# Shaping a nanobody against L-rhamnose mutarotase

The starting design is a 126-residue nanobody (VHH) with no reliably predicted position on its target, L-rhamnose mutarotase from Paenibacillus sp. Soil787. All structures and effects on binding described here come from computation, not from laboratory measurement.

Target sequence: MAILHEHKIEEYERLHNHIPDEIVKQLLEDGYTNVRIYRKGITLIIHMENDEEMRVPNRKPNAAVEDAWHKVTSDCFLQSWEPLSEIFKINDVILYPES

Starting design: EVQLQASGGGLVQAGGSLRLSCAASGRTESIAQFAWFRQAPGKEREFVTAIFLSDGGASYTDSVKGRFTISRDNAKNTVYLEMNSLKPEDTAVYYCATRNVDIGTPGLILSIKNYWGQGTQVTVSS

Here is the predicted structure of the unmutated complex.
Amino acid sequence: MAILHEHKIEEYERLHNHIPDEIVKQLLEDGYTNVRIYRKGITLIIHMENDEEMRVPNRKPNAAVEDAWHKVTSDCFLQSWEPLSEIFKINDVILYPES
Amino acid sequence: EVQLQASGGGLVQAGGSLRLSCAASGRTESIAQFAWFRQAPGKEREFVTAIFLSDGGASYTDSVKGRFTISRDNAKNTVYLEMNSLKPEDTAVYYCATRNVDIGTPGLILSIKNYWGQGTQVTVSS
């Protein structure tokens, strides 16, 4: 969970309309299989899923691009990402058993 | 929804060559990456290669570097895997996949989704 500065809501959303190709490449090469960011008011919730089998071996990060992205996105935060506790989980097998 | 059709597998002798293809249909405009994965019997699925559509940049796992080449045909939303100098260790089911990036609806800023094709069998005899 993170908290935006109120005056940065539009900027944060604008940044995510034009995510740099190298940031998308980093997410894919790090094995992310589902990444969702939700906003209500100034509150952000992020959900991420990762599959180690989808990670690119020996990935070479572009530190300059990654640092620039981190700076512009984190400048929007009043409060940076903090973990949330998971209190309930149901898996797809329970909801949608295989026919 | 993206549908992927993989083809071109078969039986080949060691040192031989094969060309796999993967054609995408459906919602192809949000595809950011095509990838090939493989799974040998009794092993976990492993990354082989990927190509980014924005710049044509390709990456390869070390064991195939210099022998395999990924390429794409932008006009047909099709990618190819040229496999040369094949070894028995390359025997696996080869899967094509895409990774799609969608820019959000109200309240959702970023979504990344993966789509998988059916596998195609590659068998390399010694």
């Amino acid at each position: 969970m993170a908290i935006l500065h109120e005056h940065k809501i539009e900027e944060y959303e604008r940044l995510h309309n034009h995510i740099p190709d190298e940031i998308v490449k980093q997410l894919l090469e790090d094995g992310y299989t589902n990444v969702r960011i939700y906003r209500k008011g100034i509150t952000l919730i992020i959900h991420m899923e990762n599959d180690e089998e989808m990670r690119v071996p020996n990935r070479k990060p572009n530190a300059a691009v990654e640092d620039a992205w981190h700076k512009v996105t984190s400048d929007c935060f009043l409060q940076s990402w903090e973990p949330l506790s998971e209190i309930f989980k149901i898996n797809d097998v329970i909801l949608y058993p295989e026919s | 929804e993206v549908q992927l059709q993989a083809s071109g597998g078969g039986l080949v002798q060691a040192g031989g060559s094969l060309r796999l293809s993967c054609a995408a249909s459906g919602r192809t405009e949000s595809i950011a990456q095509f990838a090939w994965f493989r799974q040998a019997p009794g092993k976990e699925r492993e990354f082989v290669t990927a190509i980014f559509l924005s710049d044509g940049g390709a990456s390869y796992t070390d064991s195939v570097k210099g022998r395999f080449t990924i390429s794409r045909d932008n006009a047909k939303n099709t990618v190819y895997l040229e496999m040369n100098s094949l070894k028995p260790e390359d025997t696996a089911v080869y899967y094509c996949a895409t990774r799609n990036v969608d820019i959000g609806t109200p309240g959702l800023i970023l979504s990344i989704k993966n789509y998988w094709g059916q596998g195609t069998q590659v068998t390399v005899s010694s």

Residues are numbered sequentially along each chain, not by an antibody scheme. Each design is compared with its parent, the best design up to that point.

## Design 1: S111T

Relative to the parent, S111T is predicted to bind better. The swap adds a methyl group in CDR3, and the nanobody now takes a defined position, with Thr111 just grazing the target's Thr33, Asn34 and Arg36. Such light contact explains little, but β-branched threonine favors an extended backbone and may help the loop lie along this target strand. S111T is carried forward.

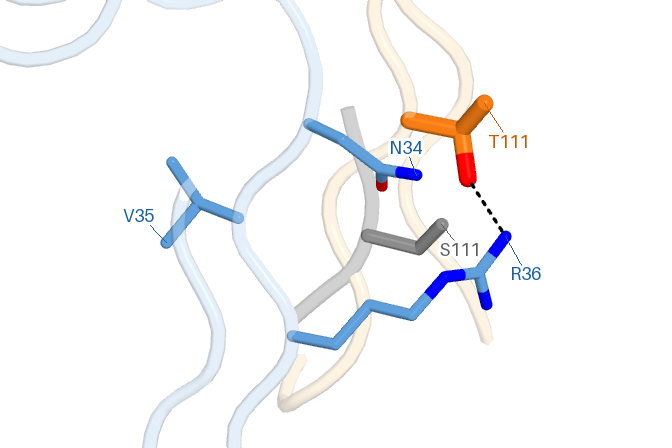
S111T is shown with the old side chain in gray, the new one in orange, and target residues Asn34, Val35 and Arg36 in blue. Only one of the repeated predictions is pictured each time, with dashes for its possible hydrogen bonds; some don't hold up in repeat predictions, and the text doesn't count them.

## Design 2: I112W

As a result of I112W, much predicted affinity is lost. In the parent, Ile112 of CDR3 rests against the target's Leu28 and Thr33, and its backbone hydrogen-bonds to that of Thr33. With tryptophan, the nanobody can no longer be placed reliably, perhaps because the indole is too large to let the backbones meet. Ile112 stays.

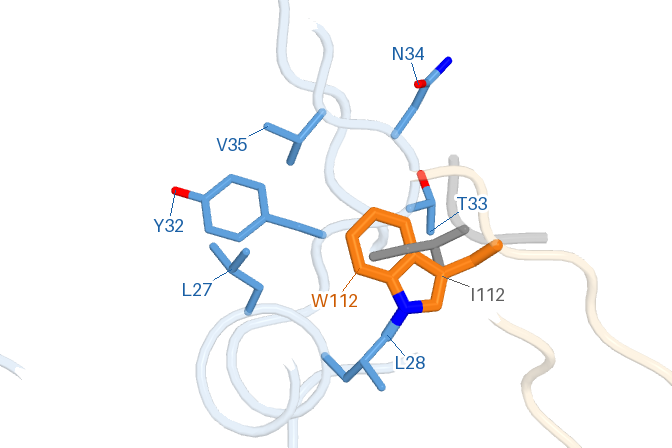
I112W is shown with target residues including Leu28, Tyr32 and Thr33.

## Design 3: I112Y

The modeled complex suggests that I112Y greatly loosens binding. Isoleucine's fit against the target's Leu28 and Thr33 again gives way to an uncertain placement. Since both aromatic swaps fare badly, this site appears to suit a compact aliphatic side chain. The parent is kept.

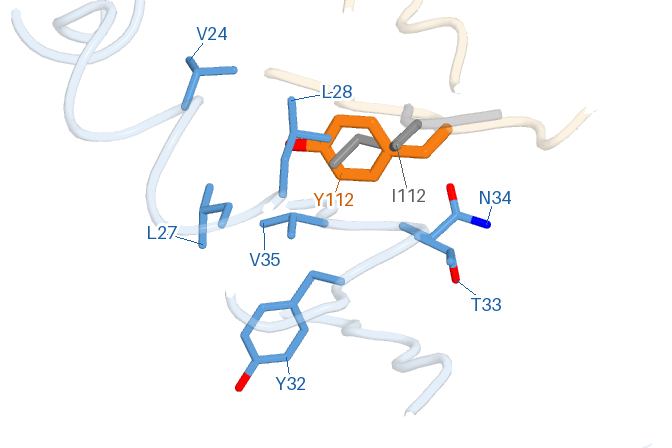
I112Y is shown among target residues including Val24, Leu28 and Thr33.

## Design 4: L110G

The L110G swap sharply reduces predicted affinity. Leu110 of CDR3 lies against the target's Val35 and pairs with it backbone to backbone, whereas the glycine variant finds no settled position. Glycine could make the same hydrogen bond, so the likely costs are lost hydrophobic contact and a more flexible loop. The swap is dropped.

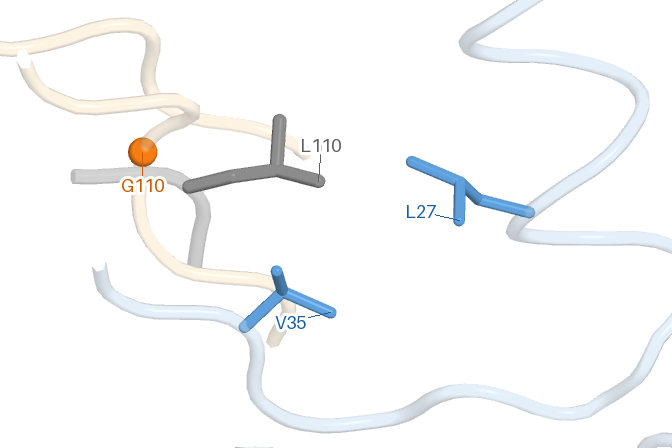
L110G is shown beside target residues Leu27 and Val35.

## Design 5: P106Y

In the prediction, P106Y looks like neither a better nor a worse binder than the parent. Neither proline nor tyrosine at this CDR3 position touches the target consistently, which may be why so different a side chain is tolerated. Pro106 is retained.

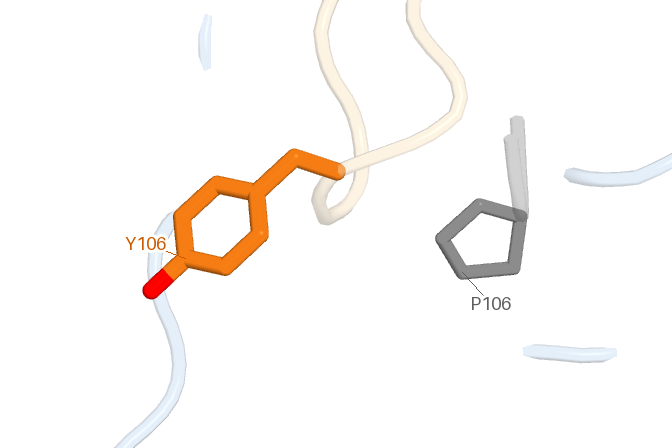
P106Y is shown with the old binder laid onto the new pose and no target residue near enough to draw.

## Design 6: R99Q+L110F

Relative to the parent, R99Q+L110F is expected to bind worse. Arg99 of CDR3 hydrogen-bonds to the target backbone at Leu28 and Tyr32 and leans on Leu28 and Met54, while Leu110 pairs with the target's Val35. The variant has no dependable placement. Glutamine may lack arginine's reach, or phenylalanine may crowd the strand, but their effects cannot be separated. Neither is kept.

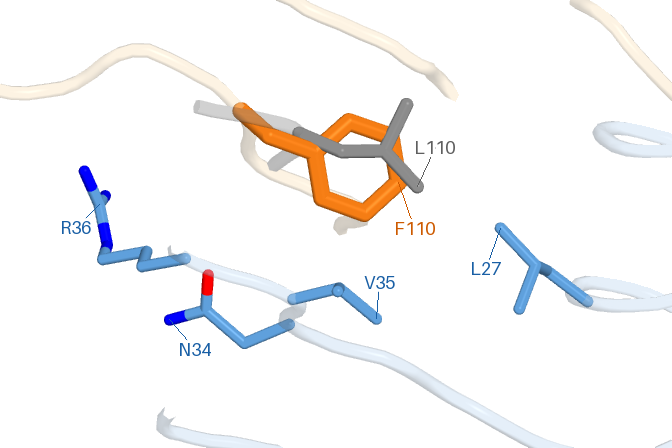
L110F is shown with the variant laid onto the earlier design's pose, near target residues Leu27, Asn34, Val35 and Arg36.

## Design 7: P106G+N114G

With P106G+N114G, computed affinity is lost. Of these CDR3 residues, Pro106 has no regular partner, while Asn114 touches the target's Met54. After the swaps, the nanobody's position is uncertain. Removing the Met54 contact could be responsible, as could the flexibility that glycines bring. The parent stands.

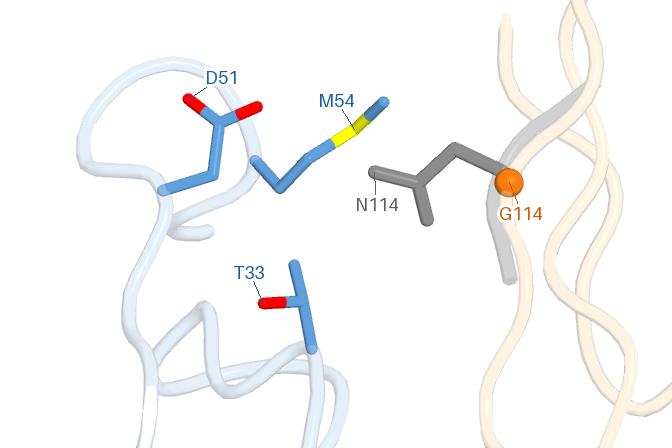
N114G is shown with the variant laid onto the earlier design's pose, near target residues Thr33, Asp51 and Met54.

## Design 8: Q33L+G57R

The modeled complex suggests that Q33L+G57R greatly tightens binding. In CDR1, Gln33 brushes the target's Leu28 and Val56, whereas Leu33 has no consistent contact. In CDR2, Gly57 scarcely reaches the target's Lys25, whereas Arg57 forms salt bridges with Glu22 and Glu29 on the same helix, despite the nearby positive charge of Lys25.

Contacts appear elsewhere too: the binder's Ser54 and Asn114 hydrogen-bond to the target's Lys25 and Asp51, respectively, and Arg99 meets the target's Gly31. Charge pairing is a plausible contributor, but so is an indirect effect of Leu33 on the loops, and neither swap is tested alone. Both are carried forward.

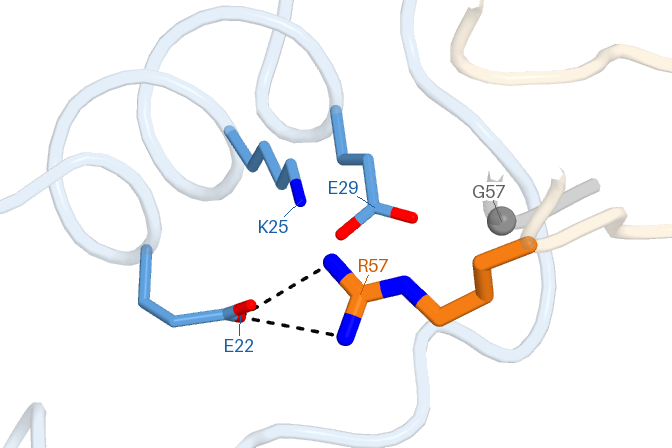
G57R is shown with target residues Glu22, Lys25 and Glu29.

## Design 9: F52L+R99G

The F52L+R99G pair reduces predicted affinity. Phe52 of CDR2 covers the target's Lys25, Leu28 and Glu29, and Arg99 bonds to the target backbone while contacting Leu28, Gly31 and Met54. The variant sits differently, with Leu52 against the target's Asp21 and Glu22 and Gly99 making no lasting contact. Shrinking both side chains around Leu28 probably undermines the original arrangement, though each swap's share is unknown. Both are discarded.

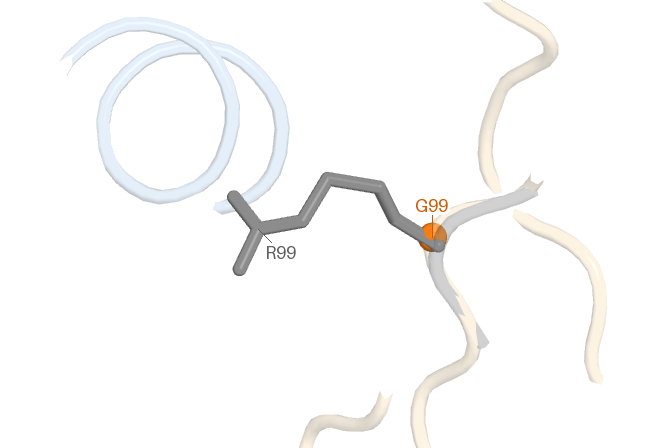
R99G is shown with the old binder laid onto the new pose and no target residue within drawing range.

## Design 10: L108Y

As modeled, L108Y looks about as good a binder as the parent. Leu108 of CDR3 touches the target's His16 and Ile37 and pairs with the backbone of Ile37. Tyrosine gives up the packing against Ile37 but keeps the His16 contact and the backbone bond, which may be enough. Leu108 remains.

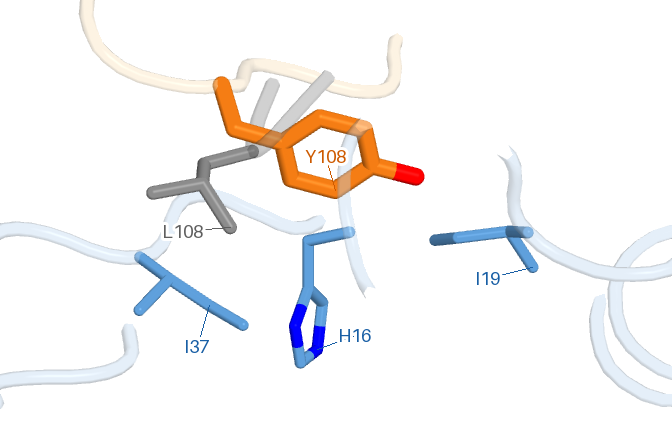
L108Y is shown with target residues His16, Ile19 and Ile37.

## Design 11: D55W+I109Q

Relative to the parent, D55W+I109Q is predicted to bind far worse. Asp55 of CDR2 forms a salt bridge with the target's Lys25, although it lies near the like-charged Glu22, and Ile109 of CDR3 rests on the target's Arg36. The variant cannot be positioned with confidence. One swap replaces a charge with bulk and the other makes a hydrophobic side chain polar, so either could contribute. Neither is kept.

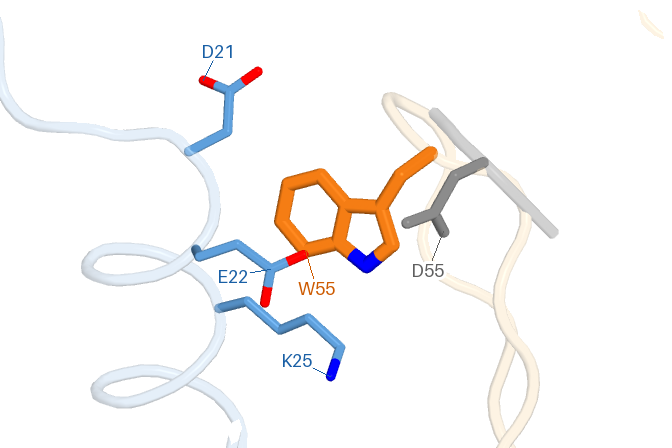
D55W is shown with target residues Asp21, Glu22 and Lys25.

## Design 12: G104A

As a result of G104A, predicted affinity is essentially neither gained nor lost. This CDR3 position has no persistent target contact before or after, and the loop seems to accommodate the added methyl group. The parent is unchanged.

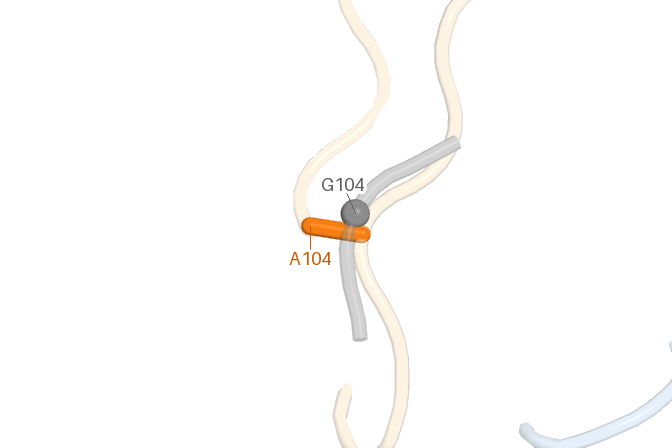
G104A is shown with no target residue close enough to draw.

## Design 13: D55Y

Modeling suggests that D55Y greatly loosens binding. Tyrosine removes any repulsion from the target's Glu22, but also the salbridge-forming charge that faces Lys25, and no clear binding position remains. A swap at position 55 is thus enough for a large predicted loss. Both replacements tried here are aromatic, so added bulk may matter as well as lost charge. Asp55 stays.

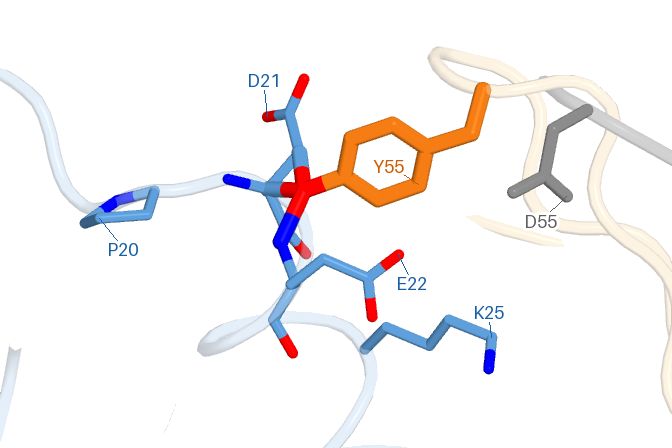
D55Y is shown with target residues Pro20, Asp21, Glu22 and Lys25.

## Design 14: L110I

The L110I swap enhances predicted affinity. In the current parent, Leu110 contacts the target's Val24. Isoleucine meets the target's Ile19 instead and preserves the backbone bond with Val35. Unlike glycine, it keeps the hydrophobic volume, and its β-branched shape may suit strand pairing better than leucine's. L110I is carried forward.

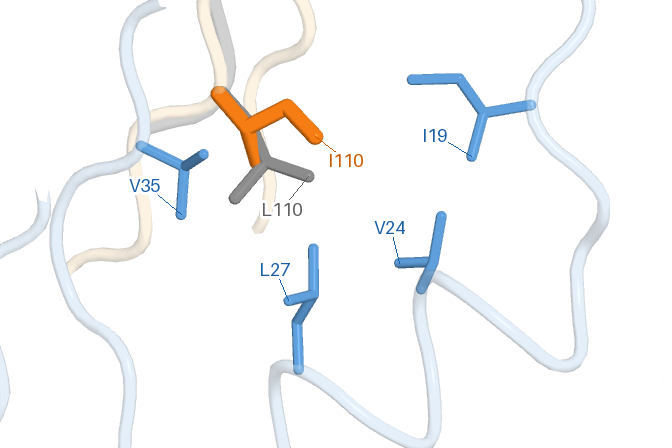
L110I is shown with target residues Ile19, Val24, Leu27 and Val35.

## Design 15: R57K

The R57K variant looks, in the prediction, about equal to the parent. Lysine keeps the positive charge but makes no stable contact: the salt bridges to the target's Glu22 and Glu29 vanish, as does the bond from the binder's Ser54 to the target's Lys25. Less repulsion from Lys25 might compensate, but the contacts do not readily explain the tie. It cautions against crediting the gain in design 8 to those salt bridges alone. Arg57 is retained.

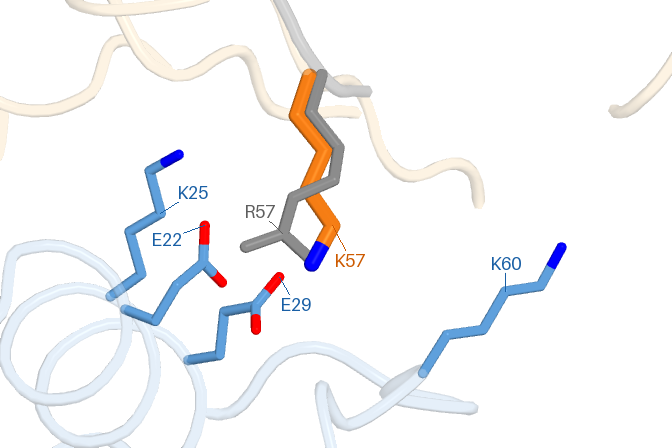
R57K is shown with target residues Glu22, Lys25, Glu29 and Lys60.

## Design 16: R99L+I110V

Relative to the parent, R99L+I110V is expected to bind far worse. Leucine's side chain cannot reproduce Arg99's hydrogen bonds to the target backbone, and in a rearranged complex it lies against the target's Val24 and Leu28. Position 110 leaves the target's Ile19 and Val35 for His16 and Ile37, the partners of the binder's Leu108 in the parent. The strand pairing has apparently slipped, possibly because Arg99 no longer anchors it, though the smaller valine may also contribute. The parent is kept.

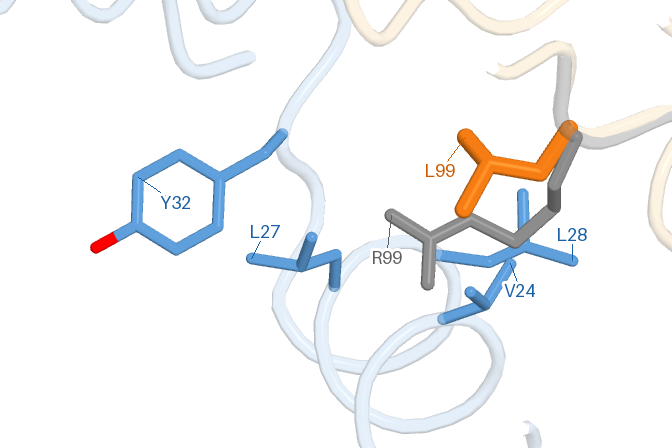
R99L is shown with the old binder laid onto the new pose, near target residues Val24, Leu27, Leu28 and Tyr32.

## Q33L+G57R+L110I+S111T

The best design overall is design 14, which carries Q33L+G57R+L110I+S111T. It is predicted to bind far better than the starting design, and its interface is modeled with moderate confidence.

Final design: EVQLQASGGGLVQAGGSLRLSCAASGRTESIALFAWFRQAPGKEREFVTAIFLSDGRASYTDSVKGRFTISRDNAKNTVYLEMNSLKPEDTAVYYCATRNVDIGTPGLIITIKNYWGQGTQVTVSS

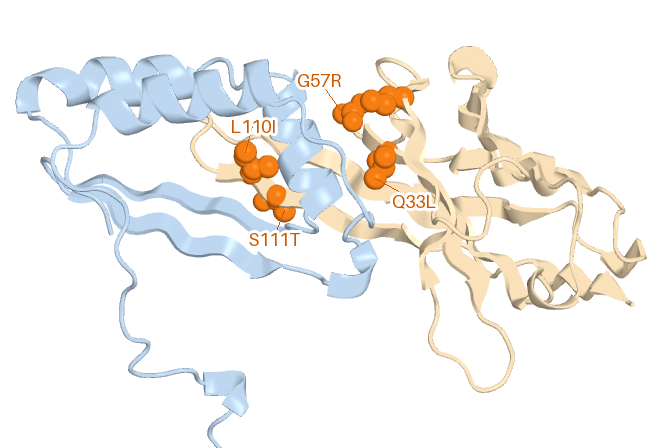
The whole final complex is shown with the target in pale blue, the binder in pale orange, and side chains that differ from the start as orange spheres.

## What this target wants from a binder

The predictions favor a CDR3 that runs along the target's strand, with binder positions 108, 110 and 112 pairing backbone to backbone with Ile37, Val35 and Thr33. Isoleucine suits positions 110 and 112, threonine is preferred over serine at 111, and 108 accepts leucine or tyrosine. The binder's Arg99 ties into the neighboring target backbone, and every design replacing it fares worse, though always alongside another swap.

Against the target helix from Glu22 to Glu29, the favored CDR2 offers aromatic Phe52, acidic Asp55 for the target's Lys25, and arginine or lysine at 57, with Leu33 present in CDR1. The framework adds modeled contacts that no swap tests: Phe37 and Trp116 cover the target's Glu53 and Met54, Arg45 pairs with Glu53, Phe47 meets Val56 and Pro57, and Asp62 bonds to Asn58.

The single swaps at binder positions 104 and 106 offer no clear gain. The predictions argue most directly against large aromatic side chains at 55 or 112 and against glycine at 110.